# Minibinder design against a RelE/StbE family toxin

The target is a bacterial addiction module toxin of the RelE/StbE family.

Target sequence: MASYHLKIKPSARRELRKLPPPVIARLTTIIEGLKENPYPQGAKKMAGVQETWRIREGDYRIVYRILGNILTIEIIRIGHRREV

Starting binder: DEKEMEKVLADLAKAMASGDEKAWEKQEKRFYKFVKKLLKKYGKSVLWVLKEFDKIGAKFLSGKVSKELAKAFASLARLYISEAEFEAELEQQ

Predicted structure:
């Protein structure tokens, strides 16, 4: 299976820039891994929205959408778990 | 090309280290424009762009920033280049 393309929404990029560097490194590693496996252990599908998933890393969440028709992972939101 | 790449990389790394989100966003946009320019000049040789950024980033940042910041920078740069590659591929179709 070919790797997925990656797209990061501008709002998600802004959220990522606000995080401490160690958190950035951890979250970006997870995000890059989605290109190879969009369904990693611990990923949960969000109810009521089409093909939208979330992953928790410590106190943070990554919300992403899988656009299977164009083999693309779209990072929608990144933030503290109580705000995402 | 190499001198401009070093300057773009250095400016982005400095903005990330400063904690100034506005400076970071500005240099991020400049980085995207620069990557697209390189892909256009070299066609679809995005692997060359990735290798140059990884090489220059590791050398330039070694000993000047924390290991965590250097790792964050490298990870972010790869994500941004991957996104720019996707957009460049769409533009060529």
């Amino acid at each position: 299976m070919a790797s997925y393309h990656l797209k990061i929404k501008p709002s998600a990029r802004r959220e990522l820039r606000k995080l401490p560097p160690p958190v950035i490194a951890r979250l970006t590693t997870i995000i890059e891994g989605l290109k190879e496996n969009p369904y990693p252990q611990g990923a949960k599908k969000m109810a009521g929205v089409q093909e939208t998933w979330r992953i928790r890393e410590g106190d943070y969440r990554i919300v992403y959408r899988i656009l299977g028709n164009i083999l693309t992972i779209e990072i929608i939101r990144i933030g503290h778990r109580r705000e995402v | 090309d190499e001198k401009e790449m070093e300057k773009v990389l250095a400016d982005l790394a400095k903005a990330m280290a400063s904690g100034d989100e506005k400076a970071w966003e500005k240099q991020e946009k400049r980085f995207y424009k620069f990557v697209k320019k390189l892909l256009k000049k070299y066609g679809k040789s995005v692997l060359w762009v990735l290798k140059e950024f990884d090489k220059i980033g590791a050398k330039f940042l070694s000993g000047k920033v924390s290991k965590e910041l250097a790792k964050a920078f490298a990870s972010l740069a790869r994500l941004y280049i991957s996104e720019a590659e996707f957009e460049a591929e769409l533009e060529q179709q």

All structures here are computer models, and all binding effects are predicted from them, not measured.

## Helix 4 and the target's first strand and helices

Following E83H, the binder is predicted to bind more tightly than the starting design. Glu83, on binder helix 4, rests against target Lys7, hydrogen-bonds to the Ile8 backbone and forms a salt bridge with Arg13. Histidine keeps the first two interactions, hydrogen-bonds to Arg13 and adds packing against Ile8, which may outweigh the lost charge pair. This mutant becomes the running best.

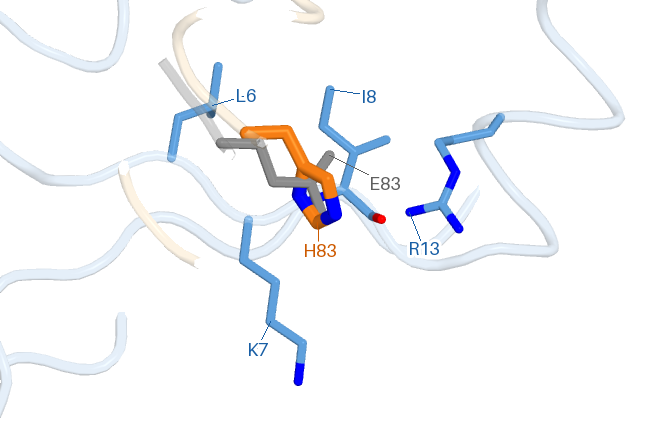
E83H, with the old side chain gray, the new one orange, and target Leu6, Lys7, Ile8 and Arg13 blue. Dashes in these pictures mark polar contacts in a single prediction; only those that persist from model to model count as bonds in the text.

For K71T, the predicted call is no real difference. Lysine and threonine at this helix 4 position both only graze target Ala25, so little seems to be at stake. The mutation is not kept.

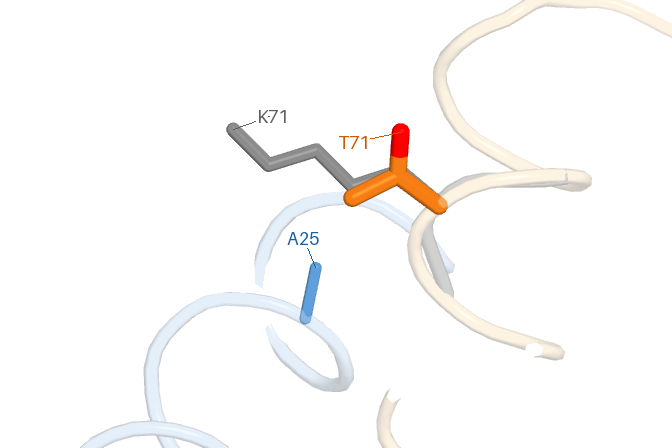
K71T beside target Ala25.

With R78F+L79F, modelled binding worsens sharply. Binder Leu79 had nestled among target Leu6, Ile8, Thr28, Ile31 and Glu32, while binder Arg78 brushed Glu32. The mutant cannot be placed reliably on the target, leaving no new contacts to interpret. Crowding of this largely hydrophobic patch is one possible cause, and the pair is dropped.

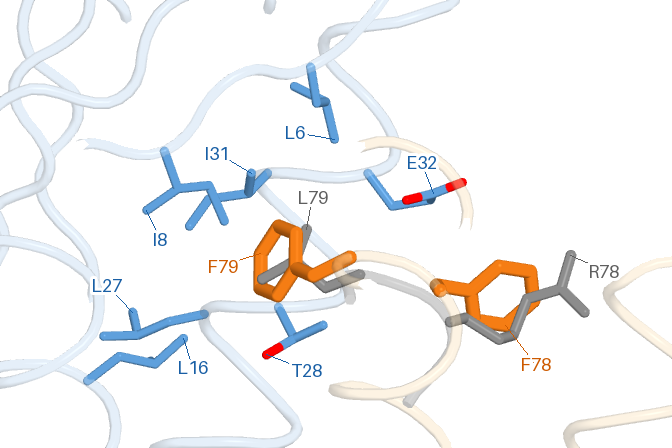
R78F+L79F with target Leu6, Ile8, Thr28, Ile31 and Glu32.

## Helix 2 and the ends of helix 4

Following Y32I, the binder is expected to bind far more tightly. Tyr32, on binder helix 2, lay against target Arg13, which the smaller isoleucine hardly reaches. Binder Glu28 now packs against that arginine, while binder Leu79 loses target Leu6. Removing the ring may let Arg13 settle beside an acidic partner. Y32I is carried forward.

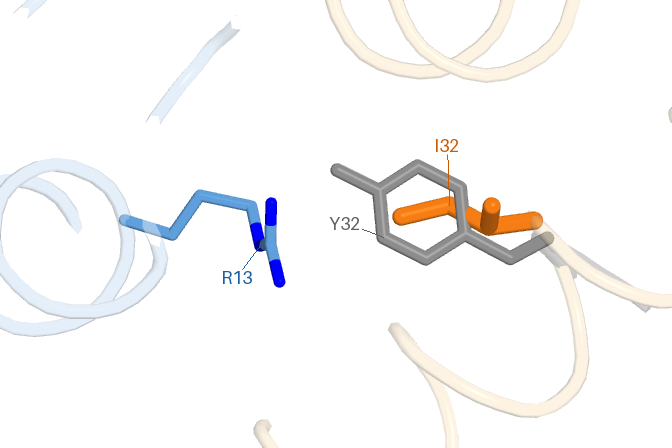
Y32I beside target Arg13.

For K71P+E89A, the computed call is better. Both sites are on helix 4. Pro71 skims target Ala25 where lysine had no consistent partner, and Ala89 is as marginal to target His5 as glutamate was. Binder Glu68 also loses its packing against target Pro22. These contacts do not explain the gain, but both mutations join the running best.

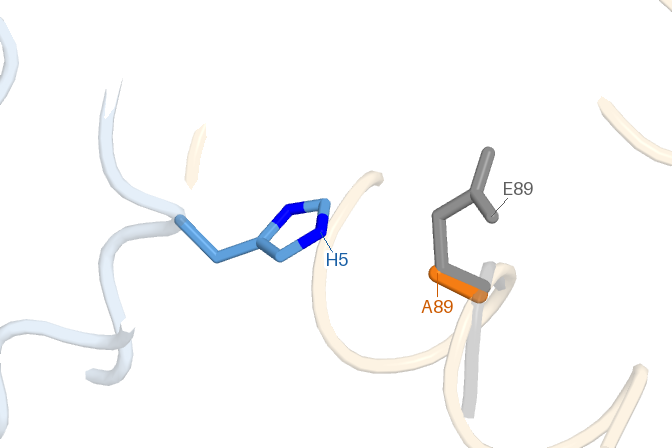
E89A beside target His5.

With F53A+E68D+S75G+F86Y, predicted binding improves. The shorter Asp68 sits against target Pro21 and Pro22, where glutamate only grazed Pro21. Gly75 gives up serine's hydrogen bond to target Thr28, and Tyr86 covers target His5, Lys7 and Thr72, as phenylalanine does in the running best. Position 53, on helix 3, has no lasting target contact either way.

Elsewhere, binder Arg78 and Tyr80 gain packing against target Glu32 and Arg13 respectively, binder Glu85 forms a salt bridge with target Lys35, and binder Leu79 loses target Thr28. Helix 4 may be reseating, though no single mutation can be credited. All four are kept.

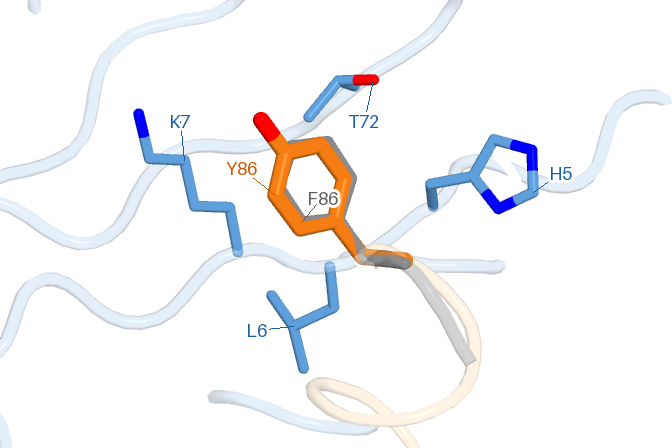
F86Y with target His5, Leu6, Lys7 and Thr72.

Following E21L+I32L+L39M+Y86F, the binder is predicted to bind far less tightly. On helix 2, Leu21 lies against target Arg17 and Lys18 but lacks glutamate's salt bridge to Arg17. Leu32 loses the packing that Ile32 now makes with target Arg13, and position 39 stays off the interface. Phe86 retains tyrosine's partners, while binder Ser82 loses packing against target Lys35 and binder Leu79 regains target Thr28. The losses may add up, but their shares are unknown, and the set is discarded.

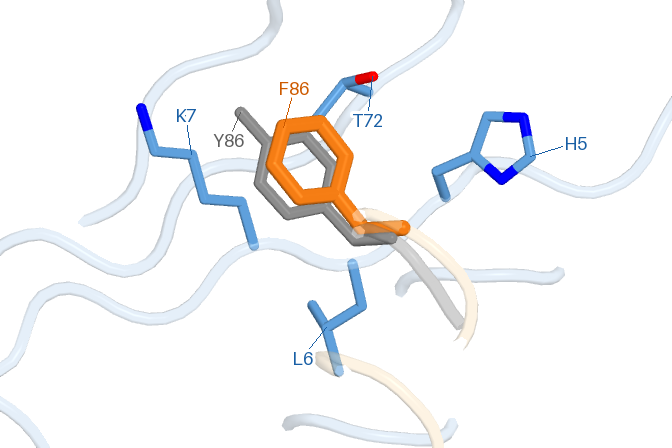
Y86F with target His5, Leu6, Lys7 and Thr72.

## The middle of helix 4

For Y80F+H83K, the predicted call is much worse. Without its hydroxyl, binder residue 80 no longer holds contact with target Arg13, and binder Ile32 loses that arginine too. Lys83 gives up histidine's hydrogen bonds and its packing against target Lys7 and Ile8, and puts a positive charge near Arg13. Repulsion and lost hydrogen bonds are plausible causes. Neither mutation is kept.

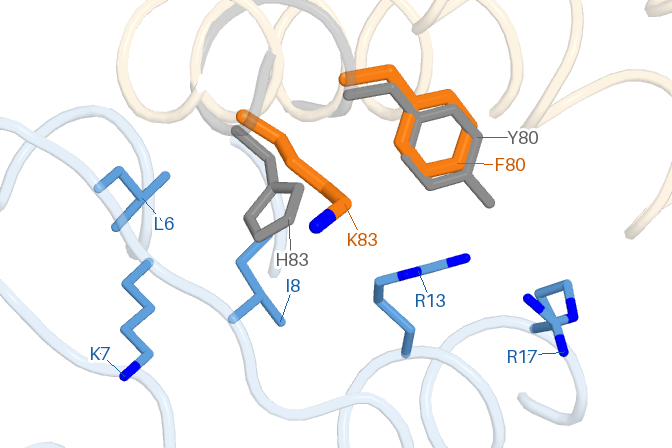
Y80F+H83K with target Lys7, Ile8, Arg13 and Arg17.

With E25L+A72G+R78M+L79F, modelled binding falls steeply. Leu25, on helix 2, still meets target Arg17 but cannot form the salt bridge. Gly72 lacks the methyl group that rested on target Pro21 and Ile24, while Met78 stays against target Glu32. Phe79 adds target Leu6, Leu16 and Thr28 and loses Glu32. Meanwhile, binder Asp68 leaves target Pro21 and Pro22, and binder Ile32 leaves target Arg13. More bulk at one point and less at another may tilt the helix. The running best stands.

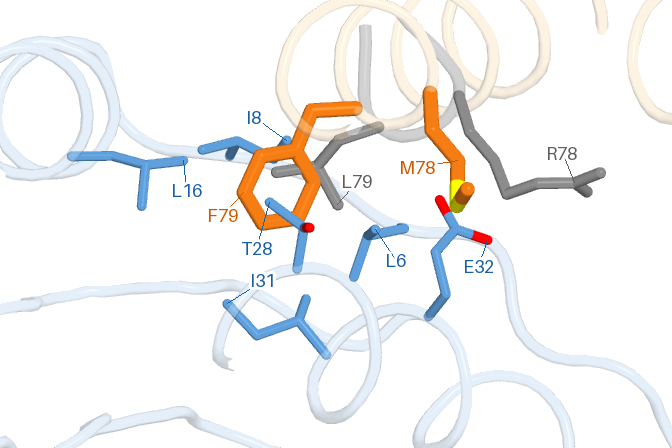
R78M+L79F with target Leu6, Ile8, Leu16, Thr28, Ile31 and Glu32.

Following L79Y alone, the binder is expected to bind far more weakly. Leucine touches target Ile8, Ile31 and Glu32, whereas tyrosine keeps only Ile8, and binder Ile32 and Tyr80 both part from target Arg13. A long, rigid ring with a polar tip seems to fit this patch poorly, so Leu79 stays.

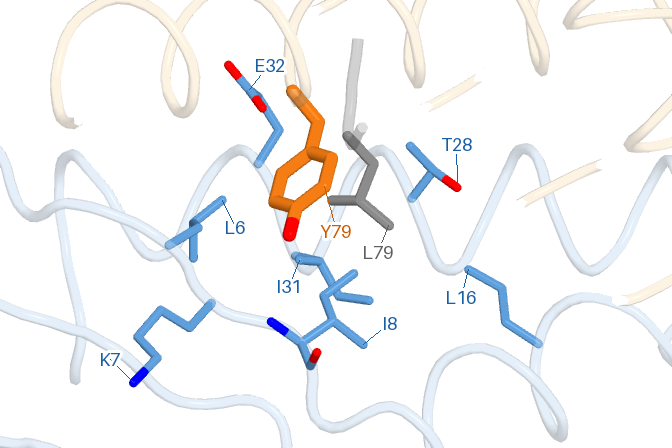
L79Y with target Leu6, Ile8, Leu16, Ile31 and Glu32.

For E25A+R78I+Y80H+H83Y, the computed call is far worse. The replaced residues supplied a salt bridge to target Arg17, packing against Glu32 and Arg13, and hydrogen bonds to Ile8 and Arg13. No dependable bound arrangement emerges, so the damage cannot be traced to any one mutation. None is carried forward.

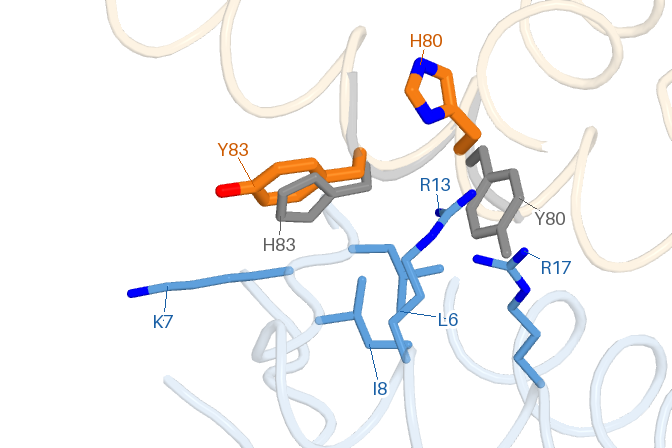
Y80H+H83Y with target Lys7, Ile8, Arg13 and Arg17.

## The target's basic helix, hydrophobic patch and strands

With E21Y+L90V, predicted binding holds about level. Tyr21 exchanges glutamate's packing and salt bridge with target Arg17 for packing against Lys18. Position 90, near the end of helix 4, has no stable target partner before or after. Binder Ile32 and Tyr80 lose target Arg13 here too, so that loss alone probably does not explain the large drops in other mutants. The running best is unchanged.

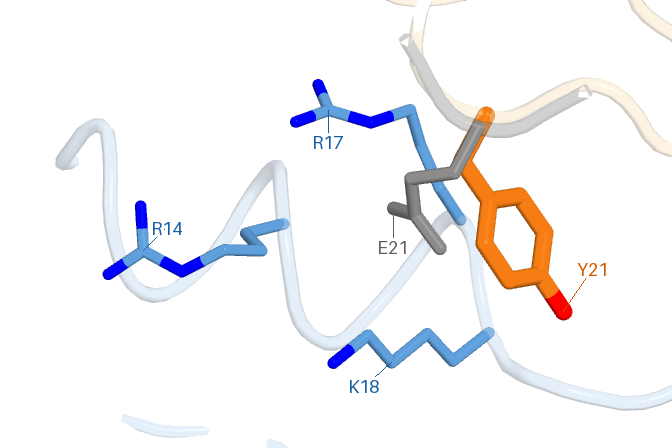
E21Y with target Arg14, Arg17 and Lys18.

Following L79W, the binder is predicted to bind much less tightly. Tryptophan keeps target Ile8 and Ile31, loses Glu32, and reaches target Arg13, Leu16, Thr28 and Ile78, while binder Ile32 and Tyr80 lose Arg13. The wider reach does not help, perhaps because the indole wedges into a space better suited to leucine. The mutation is dropped.

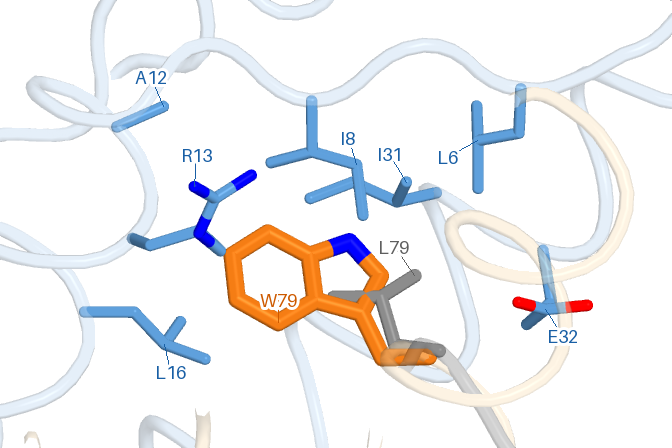
L79W with target Ile8, Arg13, Leu16, Ile31 and Glu32.

For E21Y alone, the modelled call is no appreciable difference. The ring lies against target Arg17 and Lys18, possibly making up for the missing salt bridge to Arg17, and binder Ile32 slips off target Arg13. Glu21 stays in the running best.

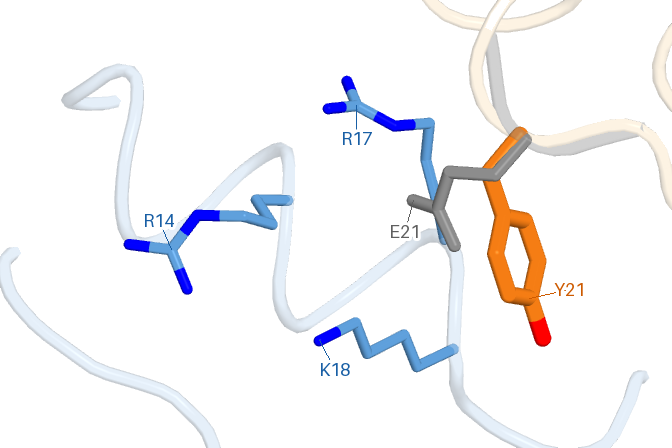
E21Y with target Arg14, Arg17 and Lys18.

With Y86W, computed binding holds roughly steady. Tryptophan still covers target His5 and Lys7 but loses Thr72, suggesting that this strand surface accepts more than one size of ring. Tyr86 is retained.

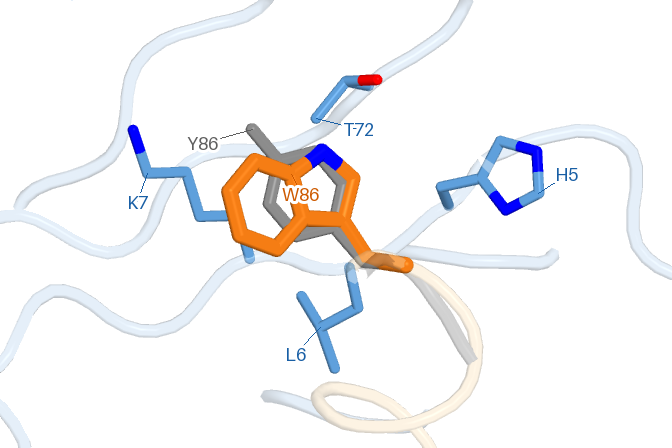
Y86W with target His5, Leu6, Lys7 and Thr72.

Following K29N+K51D, the binder is expected to bind about as tightly as the running best. Neither lysine engaged the target consistently. Asn29, on helix 2, just reaches target Arg13, and Asp51, on helix 3, finds no partner. Making these peripheral sites less positive brings no evident benefit, and the pair is set aside.

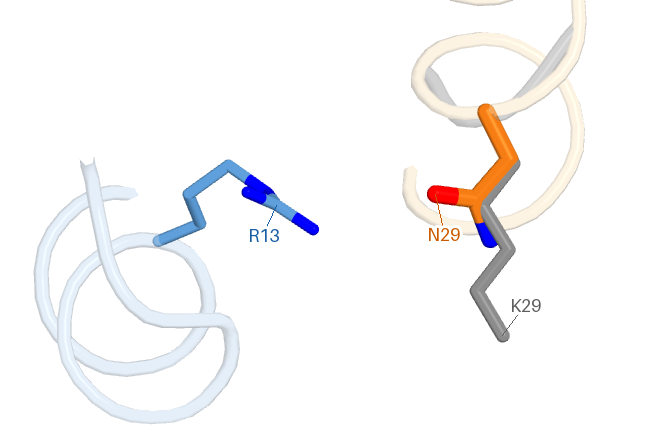
K29N beside target Arg13.

For E21K, the predicted call is essentially no difference. Lysine still lies along target Arg17 but loses the salt bridge. Tolerance of a reversed charge suggests that this bridge is dispensable, perhaps because binder Glu25 and Glu28 also pair with Arg17. The mutation is not adopted.

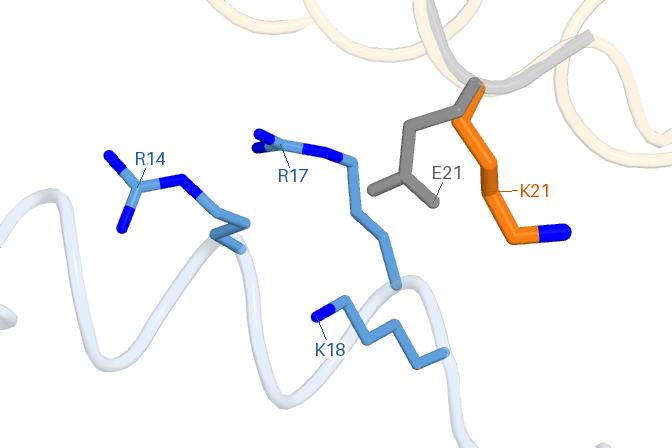
E21K with target Arg14, Arg17 and Lys18.

## The whole interface

The best design overall carries Y32I+F53A+E68D+K71P+S75G+E83H+F86Y+E89A. It is predicted to bind far better than the starting design, and its interface is modelled with confidence.

Final binder: DEKEMEKVLADLAKAMASGDEKAWEKQEKRFIKFVKKLLKKYGKSVLWVLKEADKIGAKFLSGKVSKDLAPAFAGLARLYISHAEYEAALEQQ

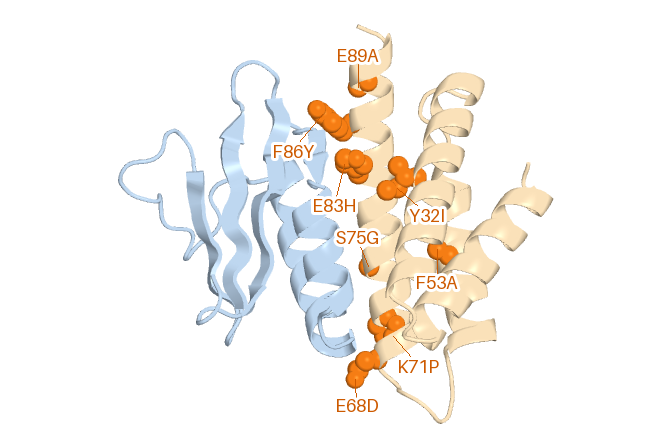
The final complex, with the target pale blue, the binder pale orange and the side chains that differ from the start as orange spheres.

The predictions favor a binder that lays helix 4 across the target's hydrophobic patch and first strand. Position 79 appears to need a medium aliphatic side chain, with leucine against target Ile8 and Ile31. At 83, histidine is preferred to glutamate, combining ring packing with hydrogen bonds to the target's Ile8 backbone and Arg13. Tyrosine and tryptophan serve about equally at 86. Binder Asp68, Leu69, Ala72 and Leu76 cover the region of target Pro21 and Ile24, while binder Ser82 and Glu85 offer polar partners to target Lys35, though none of these was tested alone.

Facing target Arg13 and Arg17, the favored design presents acidic Glu25 and Glu28, aromatic Trp24 and Tyr80, and isoleucine in place of tyrosine at 32. Binder position 21 tolerates quite different side chains.

The clearest thing to avoid is an aromatic ring at 79: tyrosine and tryptophan each sharply weaken predicted binding, as do both combinations containing phenylalanine. Replacing Tyr80 and His83 together is also disfavored, including with a lysine that sits next to target Arg13.